# Substitutions in a nanobody against an ABC transporter domain-containing protein

An arginine projected from a strand of the target, an ABC transporter domain-containing protein, at a site rich in serine, glycine and alanine. A nanobody (VHH) facing this site was altered in successive trials, each made from and compared with the template, the best design so far. All structures and binding outcomes described here came from computation, and none was measured.

Target sequence: MLSVRDLHAGYGESSVLQGLNFDLQKGEVVCLLGANGAGKTTTMAVLSGLVDASSGGVNYDGQDLLAMASHQRVEAGLSLSPEGRKVFPNLTVEENLVLGSFNASARAGRAARLEEVYTLFPRLAERRAQSAGLMSGGEQQMLALGRAIMAKPRLLLLDEPSLGLAPMIVQAVFEAIRKIAATEITIFLVEQNTHAALSVASRGYVMSAGRIVHAGSAAELRQSPEVRDAFIGGKSARTIREARHA

Starting nanobody: EVQLVESGGGLVQPGGSLRLSCAASGFTFSSYDMSWVRQAPGKGLEWIGRIIRDGWANYNPSLKSLVTISRDNSKNTLYLQMNSLRAEDTATYYCARVARGIRGGALGRLDYWGQGTTVTVSS

The predicted pose of the binder on its target:
Amino acid sequence: MLSVRDLHAGYGESSVLQGLNFDLQKGEVVCLLGANGAGKTTTMAVLSGLVDASSGGVNYDGQDLLAMASHQRVEAGLSLSPEGRKVFPNLTVEENLVLGSFNASARAGRAARLEEVYTLFPRLAERRAQSAGLMSGGEQQMLALGRAIMAKPRLLLLDEPSLGLAPMIVQAVFEAIRKIAATEITIFLVEQNTHAALSVASRGYVMSAGRIVHAGSAAELRQSPEVRDAFIGGKSARTIREARHA
Amino acid sequence: EVQLVESGGGLVQPGGSLRLSCAASGFTFSSYDMSWVRQAPGKGLEWIGRIIRDGWANYNPSLKSLVTISRDNSKNTLYLQMNSLRAEDTATYYCARVARGIRGGALGRLDYWGQGTTVTVSS
Repeated sequence: MLSVRDLHAGYGESSVLQGLNFDLQKGEVVCLLGANGAGKTTTMAVLSGLVDASSGGVNYDGQDLLAMASHQRVEAGLSLSPEGRKVFPNLTVEENLVLGSFNASARAGRAARLEEVYTLFPRLAERRAQSAGLMSGGEQQMLALGRAIMAKPRLLLLDEPSLGLAPMIVQAVFEAIRKIAATEITIFLVEQNTHAALSVASRGYVMSAGRIVHAGSAAELRQSPEVRDAFIGGKSARTIREARHA
Repeated sequence: EVQLVESGGGLVQPGGSLRLSCAASGFTFSSYDMSWVRQAPGKGLEWIGRIIRDGWANYNPSLKSLVTISRDNSKNTLYLQMNSLRAEDTATYYCARVARGIRGGALGRLDYWGQGTTVTVSS
């Protein structure tokens, strides 16, 4: 499905991704774990075409992903649910969902896909005519997931879907992700919440300071000191550098 | 000045193999991705593939079984190995440099081109 080789990216002179290597197989749920600032969001932005890679390669189902514009990636089935909820607050729930199927390949069968989303997320169906801005943060997160499904994804990128949510709402969001995974969509999930991510992923990667530092099955990662060290190491290095320049 | 010079073209029989070379100068070759592109007579440009600095390559899916791109950074040379050649593989083959940090399709990112070398597949 996806192969990433020696991927570099950053912002101006700031290097954020420093030679990433990982892969995804069709139908898998794979997580990318790491502390805030490890490069998780930049990885998602590069894959979705919002940030240019400075070097490296990405093969997506036999195609050079880095040579594709963002809209071409969406047409090829790559869908991003970004960090934060990013709903259109003045539009209804249904209007937000319909906007997710704007690409040509997703317009066909829109009504059937909309009903699939309402089956996966009954709370959205109950509120379909309601303004999205009147919904709770958890409900807005469900709406963002539903909108991403409307694009008819083959590869679904989820950027920290638990961020800013109460623990009970996190459980509900990850149950929703598990339901999406049962439909055999390939899911790549970046998270700081290792427990929640490993509850849905079969395997994962650990990222620290722009690099993959460990990989393993979900069971192996739950027991892994490398997961702990990646969060501690990244924070420690940044904190020391910032203190010296303050 | 950036220069790319292709060589190794010529006449080859159907089913044959051929290796093209591209000698690069005027830039730090090892710092750039490189591409091969071809143009059959009367046709548009067809992207063949891109090779990154460490030698990993992406290919046009329609050509993947026919070609292998490699590079030797110590010799500033890019290679295209072609196997099981067919008459439809008759074309001018171009070496091109991939611009860093520039968005575009597979062809839109190519900033410097060689003169091309002609391959004719004919009995």

Numbering runs sequentially along each chain, without an antibody scheme. Initially, CDR2 supplied most contacts. Binder R50 paired with target D64, binder D54 paired with target R5, and binder I52, W56 and N58 packed alongside. In CDR3, R103 formed a salt bridge with target D52.

## Trial 1: I102R, A106P, R109K

The CDR3 substitutions I102R, A106P and R109K were predicted to impair binding. Binder I102 had lacked a steady contact, while A106 and R109 had only grazed the helix around target A67. The variant could not be placed reliably, and these sparse contacts did not explain the loss.

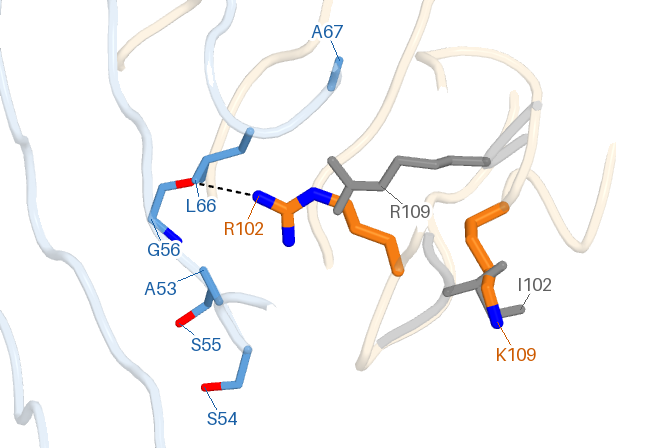
I102R and R109K near target A53–G56, L66 and A67, with old side chains gray, new ones orange and target residues blue. The close-ups each come from a single predicted structure, whose polar contacts are dashed; the text goes by what most predictions agree on, which may be fewer bonds.

## Trial 2: D33S, G104P, A106P, L107G

Predicted affinity increased with D33S in CDR1 and G104P, A106P and L107G in CDR3, and this variant became the template. Where glycine had brushed target A67, P104 packed against target M68 and A69. The other new residues made no lasting contact.

Binder G101 and I102 gained backbone hydrogen bonds to target S54 and A53, respectively, although binder R103 lost its salt bridge. Proline restricts the backbone and may have favored this loop arrangement, but no substitution was tested alone.

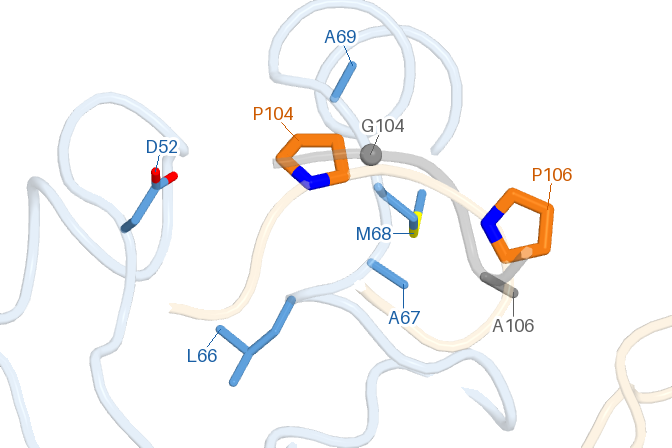
G104P and A106P beside target D52 and L66–A69.

## Trial 3: I52V, R53T, Y59V, G105D

With I52V, R53T and Y59V in CDR2 and G105D in CDR3, the nanobody was predicted to bind much more weakly. Binder I52 had rested on target R5 and G56, binder R53 had paired with target D6, and binder G105 had bonded to the backbone of target A67. No dependable pose emerged, but reduced packing and the missing positive charge were plausible costs.

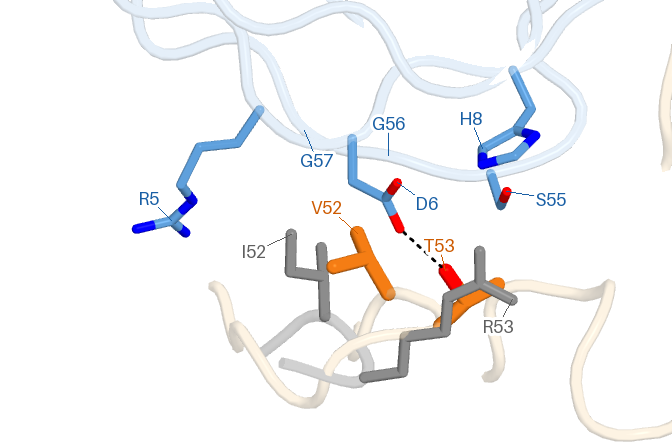
I52V and R53T near target R5, D6, S55 and G56.

## Trial 4: I102P, R103F, G108F

Together, I102P, R103F and G108F in CDR3 were predicted to improve binding greatly, and all were carried forward. Binder I102 had bonded to the backbone of target A53 and packed against target S55 and L66. F103, replacing a loosely engaged arginine, took over these contacts, while P102 settled against target D52.

F108 covered target D64, L66 and A67, where glycine had offered almost nothing. Both rings thus met the same leucine, suggesting a benefit from burying nonpolar surface. The backbone bond to target A67 passed from binder G105 to G107, binder P104 lost its packing, and binder N58 gained hydrogen bonds to target V58 and D64.

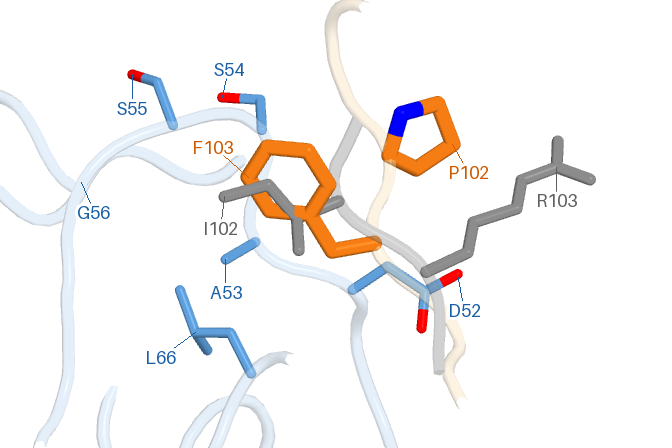
R103F and I102P with target D52–G56 and L66.

## Trial 5: R53Y, P102D, F103R

Predicted affinity was far lower after R53Y, P102D and F103R. Tyrosine removed the charge that had paired with target D6, aspartate introduced a possible repulsion with target D52, and arginine replaced the ring lying on target L66. These explanations remained inferences, since the variant's placement was uncertain.

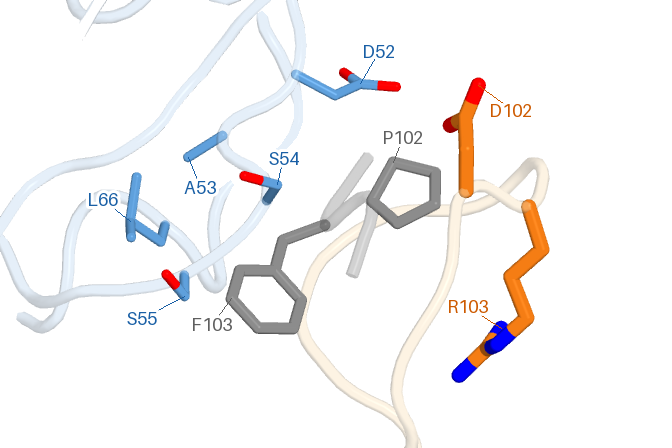
F103R and P102D overlaid on the template's pose, near target D52–S55 and L66.

## Trial 6: R50H, P104N, P106F

R50H in CDR2, with P104N and P106F in CDR3, sharply reduced predicted binding. Binder R50 had reached both target D64 and the backbone of target G56, a task probably beyond the shorter, mostly neutral histidine. The prolines had touched the target only lightly but may have shaped the loop. No reliable pose separated these possibilities.

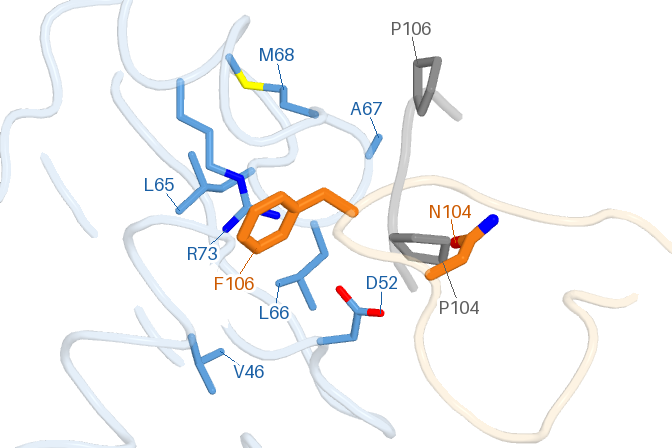
P106F and P104N superimposed on the template's pose, near target D52, L65–M68 and R73.

## Trial 7: R53Q, F103Y, G105M

The variant carrying R53Q, F103Y and G105M was predicted to bind far more weakly. Y103 preserved the contacts of phenylalanine, but Q53 lost the salt bridge to target D6, and M105 lost glycine's light contact with target L66–A69. A new salt bridge between binder D54 and target R5 evidently did not compensate. A cost from the tyrosine hydroxyl could not be excluded.

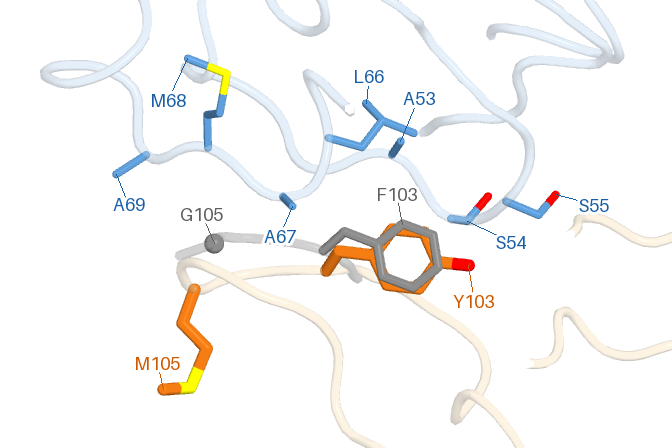
F103Y and G105M beside target A53–S55 and L66–A69.

## Trial 8: R53K, P102F, F103R

Predicted affinity decreased steeply with R53K, P102F and F103R. K53 retained the salt bridge to target D6. F102 gave up proline's packing on target D52 and took over contacts with target A53, S55 and L66, leaving R103 scarcely engaged. In this combination, a ring one position earlier appeared to be a poor replacement for the proline–phenylalanine pair.

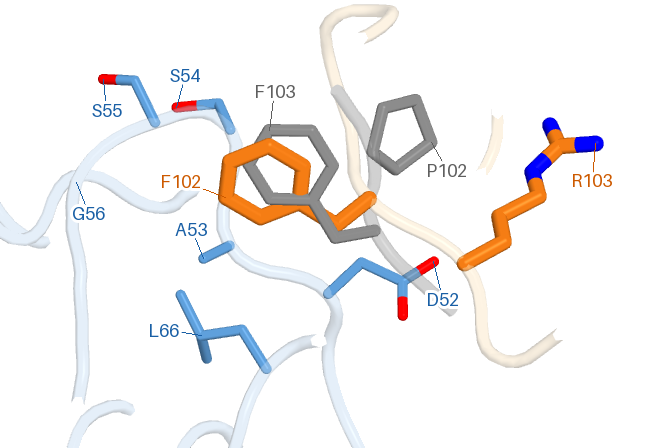
F103R and P102F with target D52–G56 and L66.

## Trial 9: N58D, G107Y, F108Y

N58D, G107Y and F108Y were predicted to impair binding severely. Binder N58 had hydrogen-bonded to target V58, N59 and D64, whereas an aspartate side chain cannot donate such bonds and might repel target D64. The tyrosines added bulk at the backbone bond to target A67 and a hydroxyl to the ring on target L66. The new contacts could not be established.

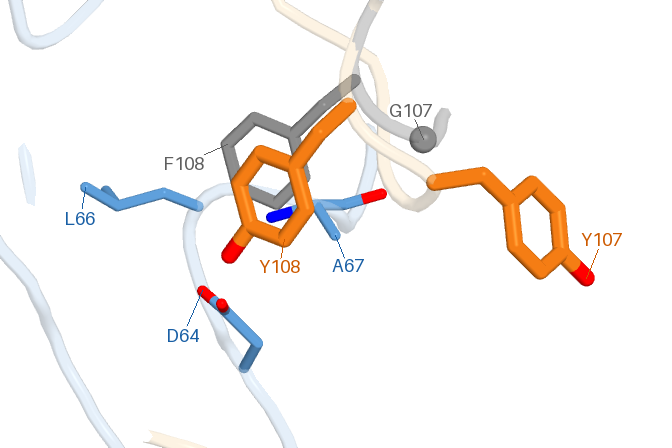
F108Y and G107Y laid over the template's pose, beside target D64, L66 and A67.

## Trial 10: N58F, P104G, G107L

Predicted binding was greatly reduced by N58F, P104G and G107L. F58 packed against target G57–N59 and D64 but lacked asparagine's hydrogen bonds. G104 made no steady contact, and L107 lost the backbone bond to target A67. The pose shifted, and CDR3 also lost its backbone bonds to target A53 and S54, suggesting that packing could not replace this polar network.

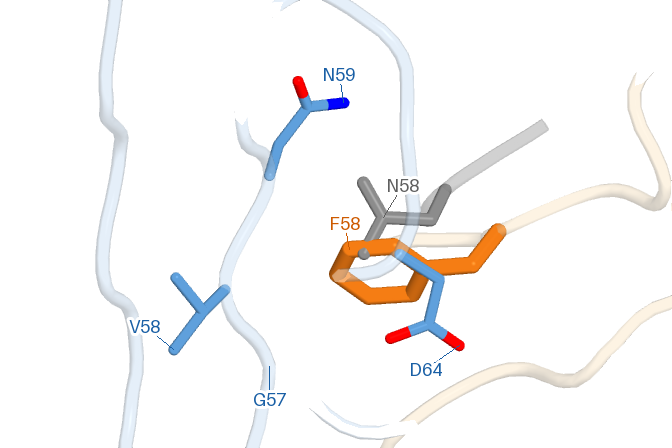
N58F against target G57, V58, N59 and D64.

## Trial 11: I52S, G101Y, P104F, F108I

Combining I52S, G101Y, P104F and F108I gave much lower predicted affinity. Serine shortened the side chain that had met target R5 and G56, and isoleucine removed a ring from target L66. The added aromatics may have crowded CDR3, where G101 had bonded to the backbone of target S54, but no trustworthy pose confirmed this.

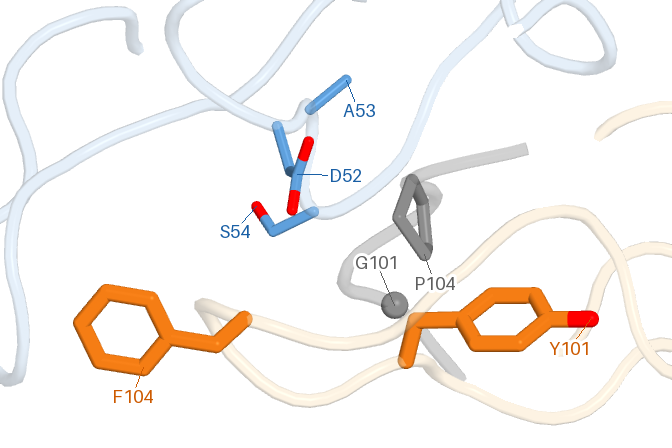
P104F and G101Y placed on the template's pose, near target D52–S54.

## Trial 12: S33D, D54N, L110Y

With S33D in CDR1, D54N in CDR2 and L110Y in CDR3, the nanobody was predicted to bind more tightly and became the template. The restored D33 grazed target G56, and position 110 still made no steady contact. N54 stayed near target D6, where removing a negative charge may have eased repulsion.

Binder I52 gained packing on target G57 and binder R53 a hydrogen bond to target S55, while binder F103 lost packing on target A53. These small changes did not single out a cause.

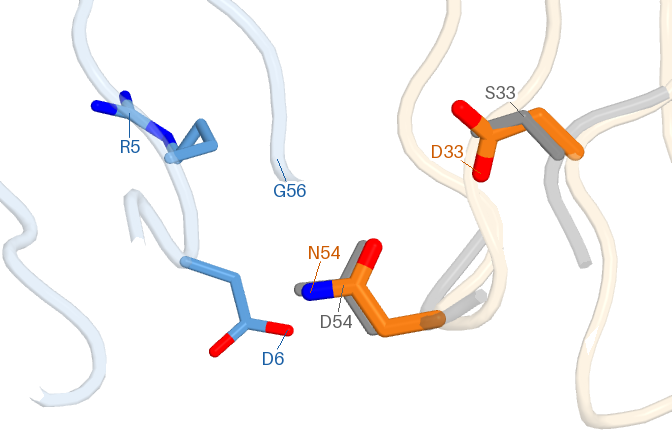
D54N and S33D with target R5, D6 and G56.

## Trial 13: W56Y, Y59S, P102Y, F108I

A large decrease in predicted affinity followed W56Y, Y59S, P102Y and F108I. Binder W56 had spanned target R5 and G57–N59, while binder Y59 had only skimmed target G62. Smaller side chains at 56 and 108 probably covered less surface, and tyrosine may have fitted poorly in proline's place beside target D52. The pose remained unresolved.

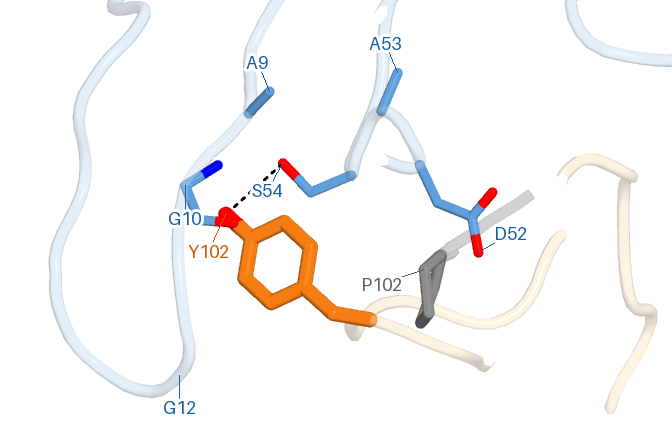
P102Y near target A9, G10, G12 and D52–S54.

## Trial 14: R53K, P104G, G105N, F108Y

R53K, P104G, G105N and F108Y were predicted to impair binding markedly. Binder R53 had hydrogen-bonded to target S55, and binder P104 and G105 had lightly touched target M68 and A69. Altered loop flexibility or a hydroxyl on the ring facing target L66 might have been responsible, but the model gave no credible placement.

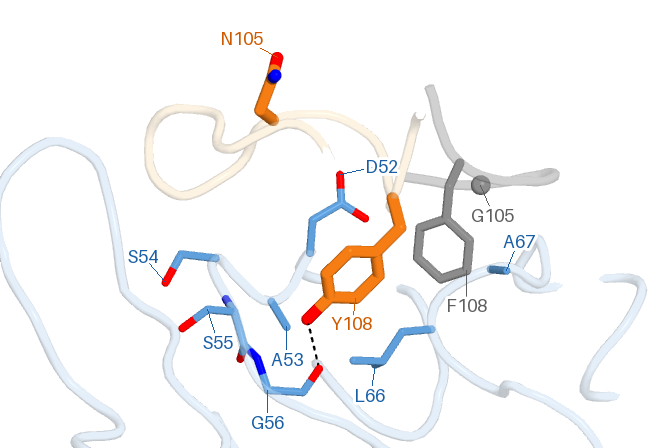
F108Y and G105N with target D52–G56, L66 and A67.

## Trial 15: N58F, F103R, P104G

Predicted affinity was much lower with N58F, F103R and P104G. F58 again packed without hydrogen bonds, and G104 only brushed target D52. R103 formed a salt bridge with that aspartate but approached the like-charged target R73, and it lost phenylalanine's packing and backbone bond to target A53. The new charge pair apparently could not offset the combined losses.

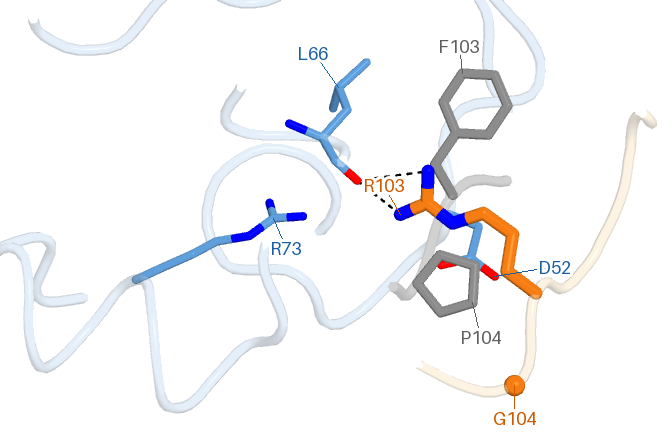
F103R and P104G near target D52, L66 and R73, with the template overlaid on the variant's pose.

## Trial 16: R53Q, G101Y, G105V

After R53Q, G101Y and G105V, the nanobody was predicted to bind far more weakly. Binder R53 had bonded to target S55, and the glycines had lain close to target S54 and L66–A69. Larger side chains may have obstructed this approach or restricted the loop, although the variant's position was too uncertain to tell.

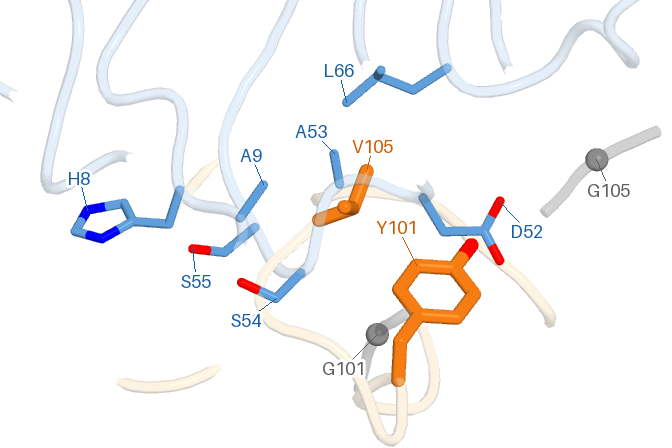
G101Y and G105V superimposed on the template's pose, near target H8, D52–S55 and L66.

## The final design and what the target favored

The best design came from trial 12 and was predicted to bind far more tightly than the starting nanobody. It carried D54N, I102P, R103F, G104P, A106P, L107G, G108F and L110Y.

Final sequence: EVQLVESGGGLVQPGGSLRLSCAASGFTFSSYDMSWVRQAPGKGLEWIGRIIRNGWANYNPSLKSLVTISRDNSKNTLYLQMNSLRAEDTATYYCARVARGPFPGPGFRYDYWGQGTTVTVSS

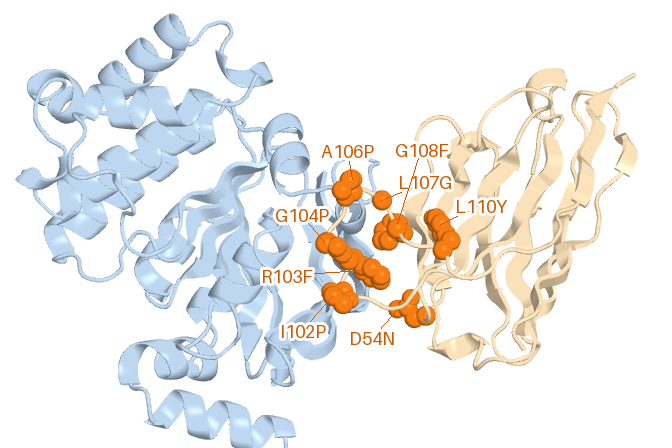
The whole final complex, with the target pale blue, the binder pale orange and side chains that differ from the start as orange spheres.

Because substitutions always came in groups, preferences at single positions remained inferences. In CDR2, the predictions favored a long positive side chain at 50 for target D64, and isoleucine at 52 and tryptophan at 56 against target R5. They also favored arginine at 53 near target S55 and a hydrogen-bonding amide at 58 for target V58, N59 and D64.

In CDR3, they favored phenylalanines at 103 and 108 around target L66, proline at 102 against target D52, and glycine at 107, with backbone bonds to target A53 and A67. They disfavored combinations that returned arginine to 103, replaced binder N58 or F108, or put larger side chains on the loop's glycines at 101, 105 and 107.